Scientist: The target is an HTH LytTR-type domain-containing protein from Cytophagales, with this sequence: MKNIKPVSNDEKLLINLGTFKVCPSCILFIRGEGNYSNIFLKDGRKVLSCRTLKFFETLLQDYGFIRPSKSALVNPTCITSVDLKYGKVIKLTNDVNISISRRQVRPLRDFLSNHALAGAS

The starting design is a 94-residue minibinder: MSRRLKMEILKALKEAIEMSKKIGNEKLYNMADKSYNQVKNGEIDDEETLKQLLSIGNYMQDYLDENPDLDKKTREEMDVIISKFESQLYELKQ

Co-folded model of the target and the binder:
């Protein structure tokens, strides 16, 4: 019995959990603006959401989105480099830099060391 | 905004008002009731409507985050209402 469908193939923006779906692969990163969120898509669109960054972190946890600070949630497939020592930044495919908060350096280092993405790569 | 979108916004705001009574949240009631009347009477433009829906939806999401023990049915109902606001925010920006 084979009825597996990839959850990542969405046709609407993900903001409303099924009302508008955008594939998680279409998301570059999400920035928290106070309590609400701005979703930055790979195609350059910016989408406003009333949901919290915590909401998206939970929603996207199976896609390995990384939380480098209180204000950012990053698509790991869009990362080109991570500097935990000097710059404390994550660089994305469009040369966007996402700062890593001082408090998140150790947890992020441990996360990258323990996950298949970091350990297998 | 279109007449269809206006009616959908008013319906979602009514749902938020009823939810506020169900959970006993006076602030949610006041926010949703104020917005309902302002939208119904044409007292605010699309930009202000967007700001108010954003604020109400965010307040409801914060409530969900701060009340992890809320019963499953009520949590799902609030999530549906927030999702309606998300769709309306998207349409208002078009």
């Amino acid at each position: 019995m084979k009825n597996i469908k990839p959850v990542s193939n969405d046709e609407k923006l993900l903001i409303n959990l099924g009302t508008f779906k955008v594939c998680p692969s279409c998301i570059l990163f999400i920035r928290g603006e106070g309590n609400y969120s701005n979703i930055f898509l790979k195609d350059g669109r910016k989408v406003l959401s009333c949901r919290t960054l915590k909401f998206f972190e939970t929603l996207l946890q199976d896609y390995g989105f990384i939380r480098p600070s209180k204000s950012a949630l990053v698509n790991p497939t869009c990362i080109t480099s991570v500097d935990l020592k000097y710059g404390k930044v994550i660089k994305l495919t469009n040369d966007v830099n996402i700062s890593i908060s001082r408090r998140q350096v150790r947890p992020l280092r441990d996360f990258l060391s323990n996950h298949a993405l970091a350990g297998a790569s | 905004m279109s007449r269809r979108l206006k009616m959908e916004i008013l319906k979602a705001l009514k749902e938020a008002i009823e939810m506020s009574k169900k959970i006993g949240n006076e602030k949610l009631y006041n926010m949703a009731d104020k917005s309902y009347n302002q939208v119904k009477n044409g007292e605010i433009d699309d930009e202000e409507t967007l700001k108010q829906l954003l604020s109400i939806g965010n307040y409801m999401q914060d409530y969900l985050d701060e009340n992890p023990d809320l019963d499953k049915k009520t949590r799902e109902e609030m999530d549906v209402i927030i999702s309606k606001f998300e769709s309306q925010l998207y349409e208002l920006k078009q």

How does it sit on the target?

Colleague: The structures and outcomes here are all computed predictions, untested by experiment. The binder docks through helices 3 and 4. On helix 3, L54 rests against target Y36, L48 and C50, N58 hydrogen-bonds to the backbone of target N35 and C50, and Q61 hydrogen-bonds to target R51. On helix 4, D79, I82, S83 and E86 gather around that same loop arginine, with both acids forming salt bridges to it. Farther along, binder Y90 lies against target F20.

Scientist: Binder S83, on helix 4, hydrogen-bonds to target R51. Compared with the start, does S83N improve predicted binding?

Colleague: Yes, it improves, and this mutant becomes the incumbent, the best design so far and the base for further mutations. Asparagine keeps the hydrogen bond. Elsewhere, binder D65 gains packing and a backbone hydrogen bond with target K54, while binder E86 loses its salt bridge to R51. The longer amide may let the helices settle more favorably around the target loop.

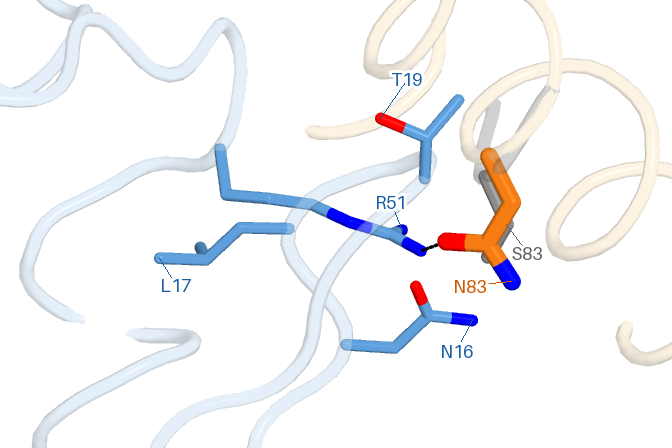
S83N, with the old side chain gray, the new one orange, and target N16, L17, T19 and R51 blue. These views use one predicted model apiece and draw its polar contacts as dashes; the text follows the consensus of the predictions, so the two can differ.

Scientist: On helix 3, binder D62 hydrogen-bonds to target N35. What would you expect D62T to do to binding strength, if anything?

Colleague: Probably strengthen it, so D62T joins S83N in the incumbent. Threonine gives up that bond and only grazes target T52, and binder D65 loses its backbone hydrogen bond to target K54. These contacts don't explain the gain, though removing a charge at the interface's edge might help.

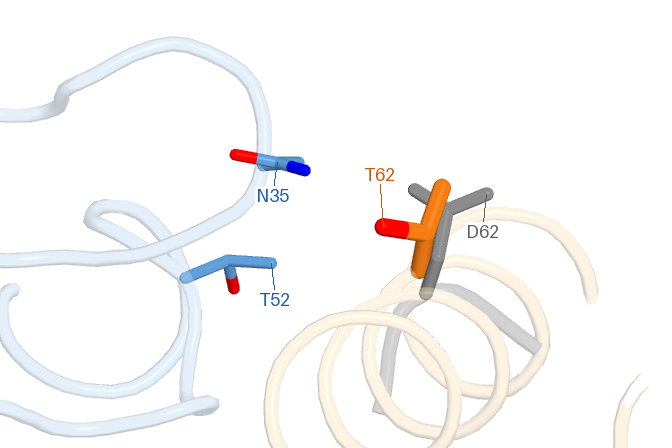
D62T beside target N35 and T52.

Scientist: Binder Q61 hydrogen-bonds to target R51 and lies against R51, T52 and F55. Does Q61N reduce the predicted affinity?

Colleague: Yes, it reduces it, so glutamine stays. Asparagine still touches R51 and bonds to the backbone of T52, but loses the R51 hydrogen bond and the F55 contact. Binder D65 also leaves target K54, and binder S87 loses a bond to the backbone of target T19. An amide one carbon shorter seems unable to span this site.

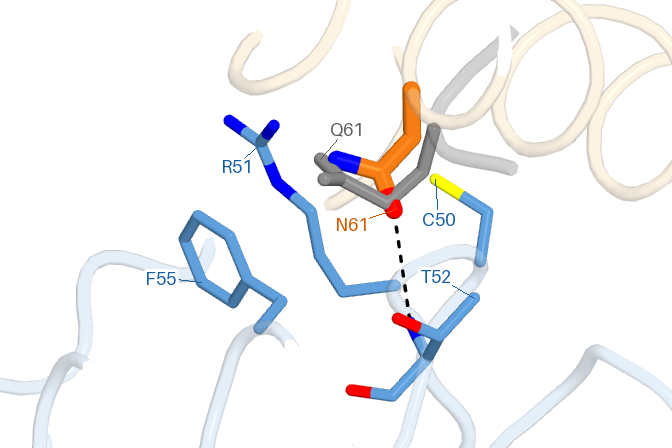
Q61N with target C50, R51, T52 and F55.

Scientist: Binder D79, on helix 4, forms a salt bridge with target R51. Is D79E predicted to bind better than the incumbent?

Colleague: No, predicted binding declines, and aspartate is kept. Glutamate preserves the bridge, and binder N58 and T62 even gain hydrogen bonds to target N35, so the contacts offer no clear cause. Perhaps the longer, more flexible acid costs more to hold in place.

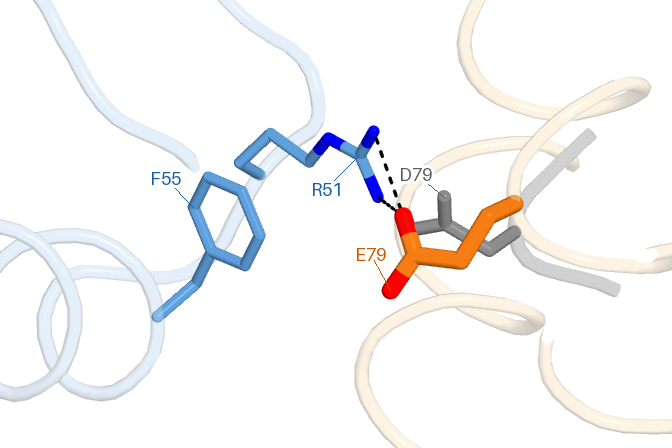
D79E near target R51 and F55.

Scientist: Binder E86 nestles against target L17, S49 and C50, hydrogen-bonding to S49 and the backbone of C50. What would you expect from E86R?

Colleague: Probably much weaker binding, so E86 stays. The mutant has no reliable docked arrangement from which to read contacts. Arginine plausibly fails to replace the acid as a hydrogen-bond acceptor, and it brings a positive charge close to target R51.

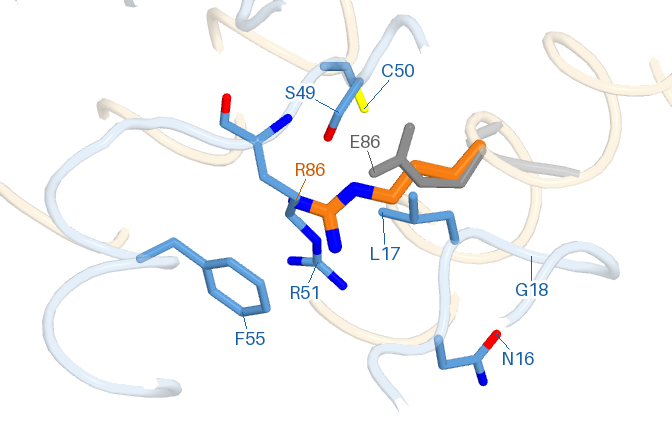
E86R laid onto the earlier design's pose, with target L17, S49, C50 and R51 among the residues shown.

Scientist: Binder G57, on helix 3, just brushes target C50. Does G57L lower the computed affinity?

Colleague: Yes, sharply, and glycine is retained. No dependable pose emerges. Leucine usually suits a helix better than glycine does, but this helix probably passes too close to the target to leave room for it.

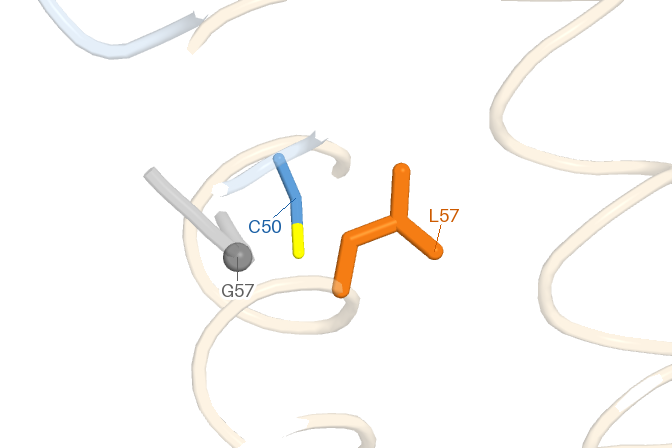
G57L next to target C50.

Scientist: Binder L54, a turn away, rests on target Y36 and C50. Does L54V improve on the incumbent's modelled binding?

Colleague: No, it is on a par, and leucine stays. Valine holds on to Y36 but no longer reaches C50, suggesting that nonpolar contact with the aromatic ring is the more important job here.

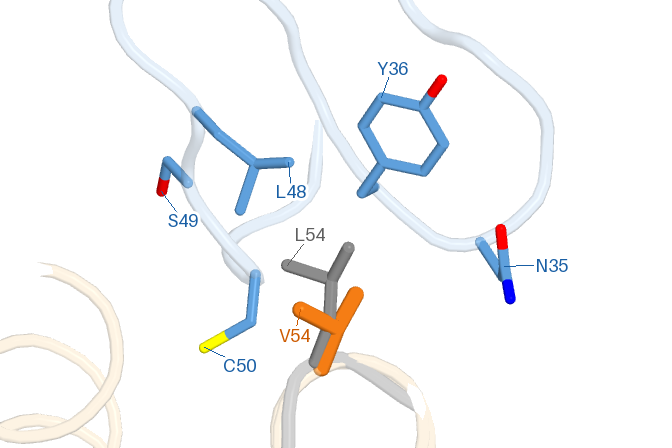
L54V with target N35, Y36, L48, S49 and C50.

Scientist: Binder T62 makes only glancing contact with target T52. What should T62H do to binding, if anything?

Colleague: Probably nothing, so the incumbent stands. Histidine sits more fully against T52, yet the extra contact brings no predicted benefit. Packing at this spot seems to count for little.

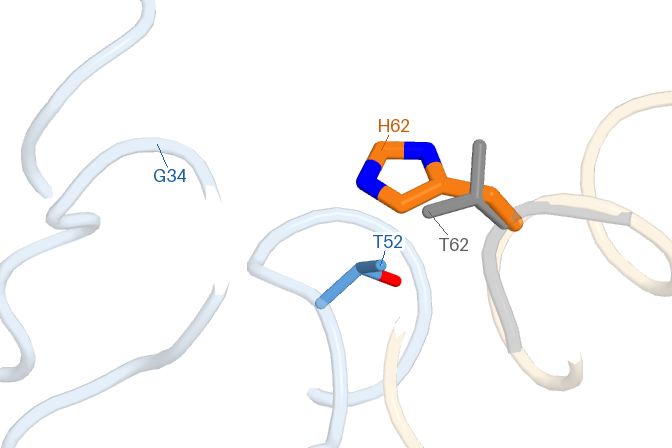
T62H beside target G34 and T52.

Scientist: On helix 4, binder S87 touches target G18 and hydrogen-bonds to the backbone of target T19. Does S87T reduce the expected affinity?

Colleague: No, it leaves it about as is, and serine is kept. Threonine leans on T19 in place of both earlier interactions. The packing offered by its added methyl group may roughly offset the lost hydrogen bond.

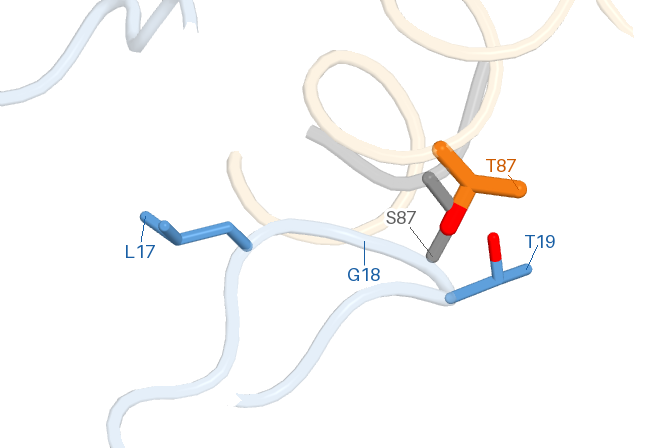
S87T alongside target L17, G18 and T19.

Scientist: Binder L89, also on helix 4, sits against target C50. Compared with the incumbent, does L89I have better predicted binding?

Colleague: Yes, it does, and L89I is carried forward with S83N and D62T. Isoleucine touches the same cysteine, so no new partner accounts for the gain. Branching nearer the backbone may give a snugger nonpolar fit.

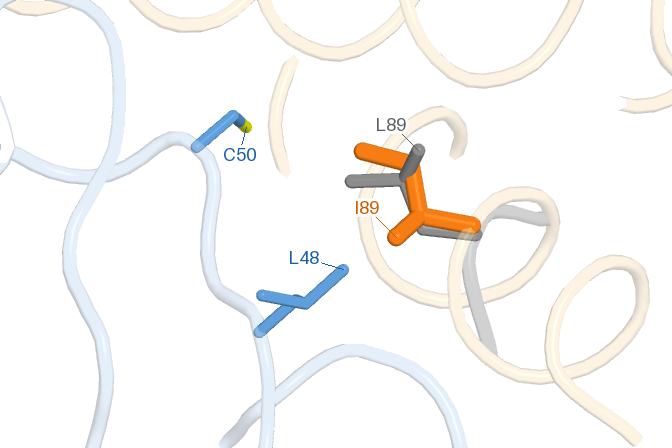
L89I with target L48 and C50.

Scientist: Back to binder D79 and its salt bridge with target R51. How would you expect D79A to affect binding?

Colleague: It probably weakens it greatly, so D79 stays. Alanine makes no lasting contact with the target, and binder Q61 slips off target T52 and F55. New contacts, including binder I89 with target L48 and binder Y90 with target V47, don't compensate. Taken with D79E, this suggests that both the charge and the length of aspartate matter.

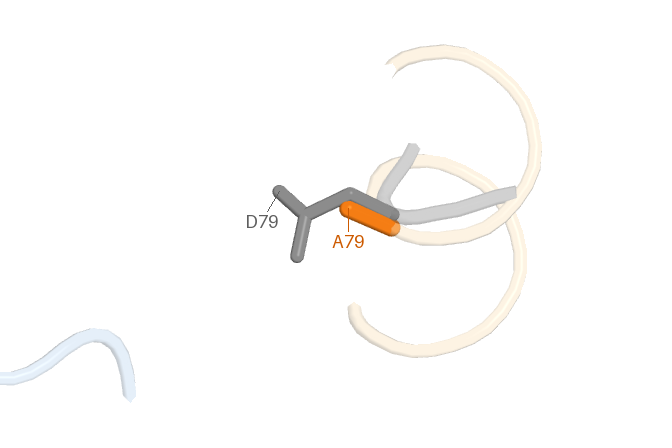
D79A, with the old binder laid onto the new pose and no target residue close enough to draw.

Scientist: Binder L54 lies against target Y36 and C50. Does L54Q reduce the modelled affinity?

Colleague: Yes, it reduces it, and the mutation is dropped. Glutamine touches only Y36. Binder N58 gains a bond to the backbone of target N35, but binder E86 leaves target L17 and binder S87 loses its bond to target T19. Valine also gave up C50 without a penalty, so glutamine's polarity is the likelier problem.

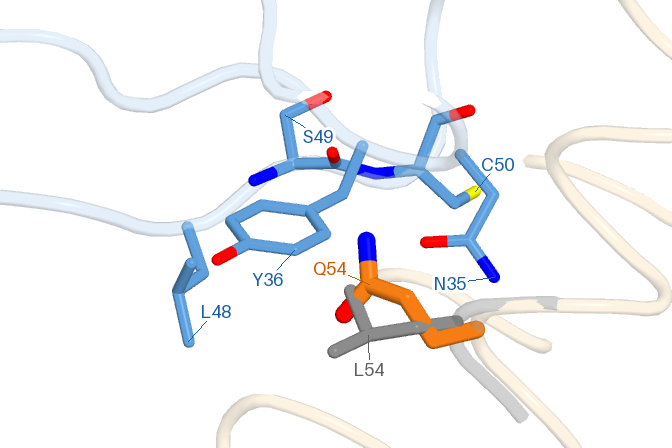
L54Q among target N35, Y36, L48, S49 and C50.

Scientist: Binder K93, near the end of helix 4, leans on target L48. Is predicted binding better with K93R than with the incumbent?

Colleague: No, the two are level, and lysine remains. Arginine meets the same strand leucine. Both side chains have a hydrocarbon stem beneath a positive tip, and presumably either stem can provide this contact.

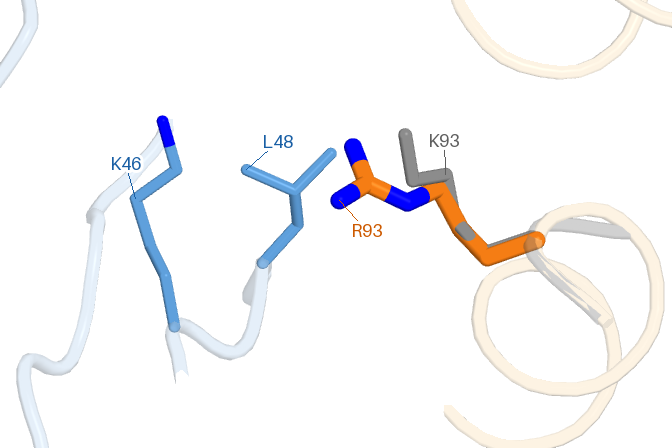
K93R near target K46 and L48.

Scientist: Binder Q61 reaches from helix 3 to target R51, T52 and F55, with a hydrogen bond to R51. What would you expect Q61P to do?

Colleague: Probably weaken binding severely, leaving the incumbent in place. Proline retains only packing against R51. Binder L54 loses target C50, although binder N58 gains a bond to the backbone of target N35. Proline has neither a polar side chain nor a backbone NH, so it likely distorts the helix as well as removing glutamine's interactions.

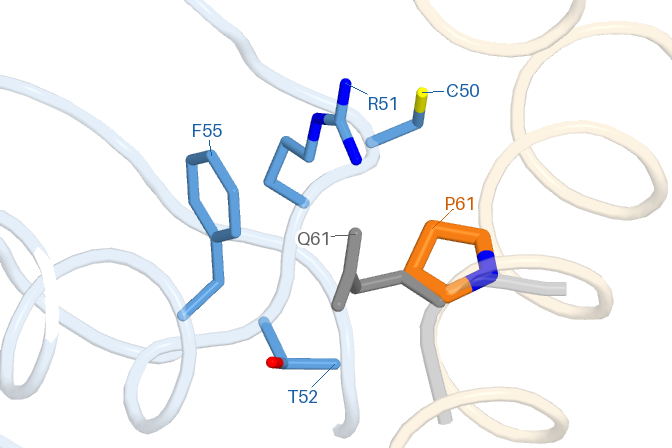
Q61P with target C50, R51, T52 and F55.

Scientist: Binder L53, on helix 3, scarcely reaches target C50. Does L53F lower the predicted affinity?

Colleague: No, it stays about the same, and the mutation isn't adopted. Phenylalanine also just skims C50. This position seems peripheral enough for a larger ring to fit without adding anything.

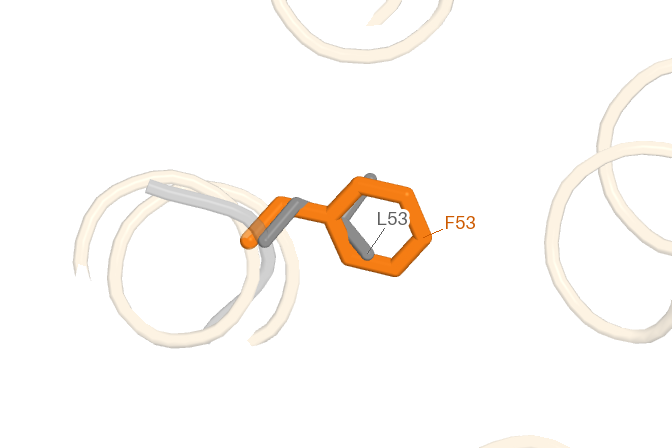
L53F, with no target residue near enough to be shown.

Scientist: Consider L54D, replacing the binder leucine that touches target Y36 and C50. Does computed binding improve over the incumbent?

Colleague: No, it falls steeply, so leucine is kept. The mutant cannot be placed on the target with confidence. Burying a carboxylate against this patch would likely strip away its water without compensation. That fits the series, in which nonpolar valine is tolerated, polar glutamine is worse and charged aspartate is far worse.

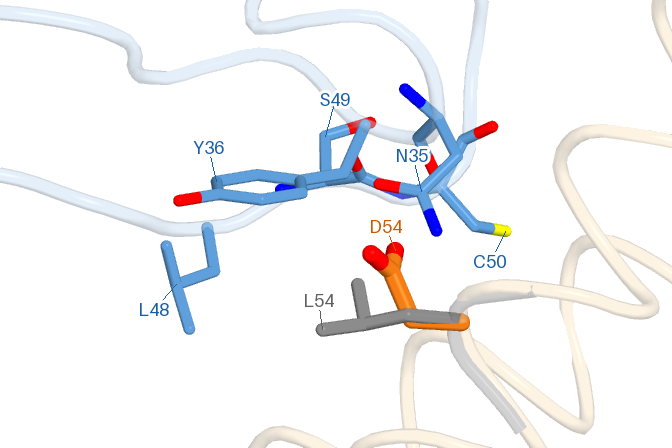
L54D laid onto the earlier design's pose, with target N35, Y36, L48, S49 and C50.

Scientist: Q61R replaces the binder glutamine that bonds to target R51 and touches target T52 and F55. What is the expected effect on binding?

Colleague: Probably a large loss, and Q61 stays. There is no trustworthy pose, but a bulkier, positive side chain could crowd the site and repel R51. With asparagine and proline also faring poorly, the site appears to favor a neutral amide of glutamine's length.

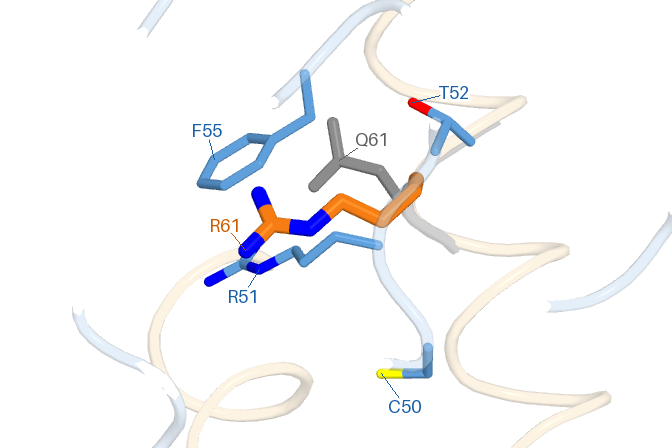
Q61R laid onto the earlier design's pose, beside target C50, R51, T52 and F55.

Scientist: Binder T62 only grazes target T52. Does T62I reduce the computed affinity?

Colleague: No, it is essentially unchanged, so threonine remains. Isoleucine makes the same faint contact. Since threonine, histidine and isoleucine perform alike, the earlier gain from D62T probably owes more to losing aspartate than to anything special about threonine.

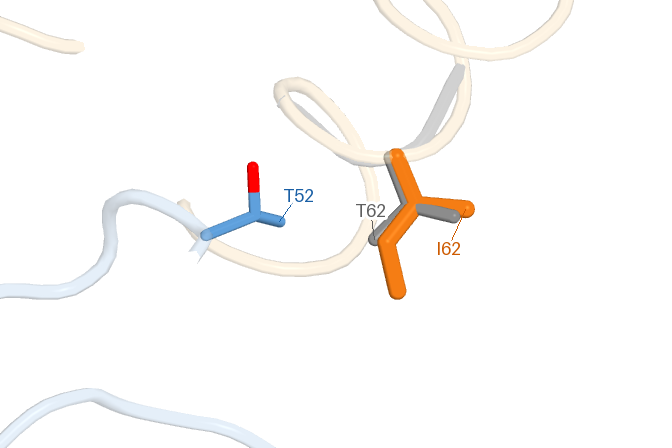
T62I next to target T52.

Scientist: Binder N83 hydrogen-bonds to target R51, and N83S would restore the starting residue. Does that improve predicted binding over the incumbent?

Colleague: No, it declines, and asparagine is retained. Serine still bonds to R51, and binder D79 gains a backbone hydrogen bond to that arginine, but binder S87 loses its bond to target T19. Asparagine is thus preferred in both backgrounds, perhaps because its reach seats helix 4 better.

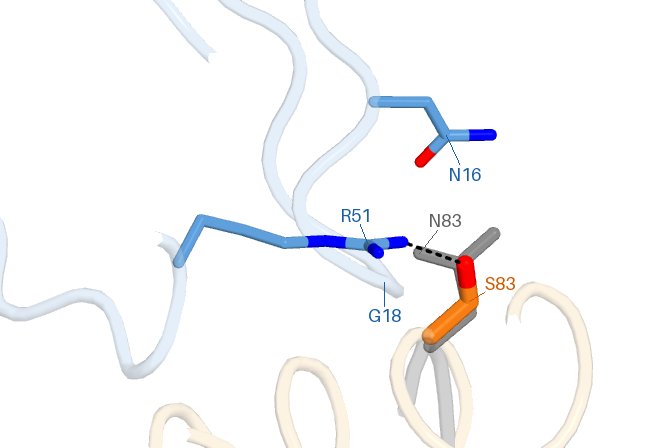
N83S with target N16, G18 and R51.

Scientist: Which design comes out best overall?

Colleague: S83N/D62T/L89I, which is predicted to bind far better than the start and has a confidently modelled interface. Its sequence is: MSRRLKMEILKALKEAIEMSKKIGNEKLYNMADKSYNQVKNGEIDDEETLKQLLSIGNYMQTYLDENPDLDKKTREEMDVIINKFESQIYELKQ

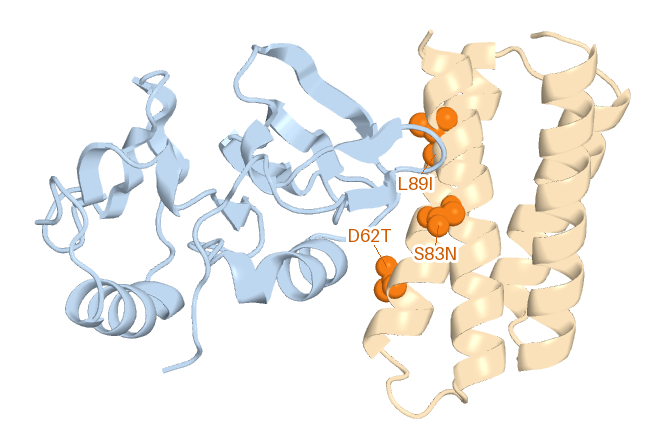
The whole final complex, with the target pale blue, the binder pale orange and the side chains of S83N/D62T/L89I as orange spheres.

Scientist: So what does this target want from a binder?

Colleague: The predictions favor a closely fitted polar surround for target R51. The binder supplies a short acid at 79 for the salt bridge, glutamine at 61 and asparagine at 83 for hydrogen bonds, and glutamate at 86 to engage neighboring target S49 and the C50 backbone. Length seems to matter along with chemistry, since even Q61N and D79E lose ground.

Beside that, they favor nonpolar side chains against target Y36 and C50, with leucine or valine at binder position 54 and isoleucine at 89, while glycine is much preferred to leucine at 57. Binder position 62 accepts varied uncharged residues, and 53, 87 and 93 tolerate the similar residues tried. Binder N58, D65, I82 and Y90 also make contacts, but no mutant tests their importance.

The predictions argue against arginine at binder positions 61 or 86, proline at 61, bulk at 57, polar or acidic residues at 54, aspartate at 62, and removing the acid at 79 that pairs with target R51.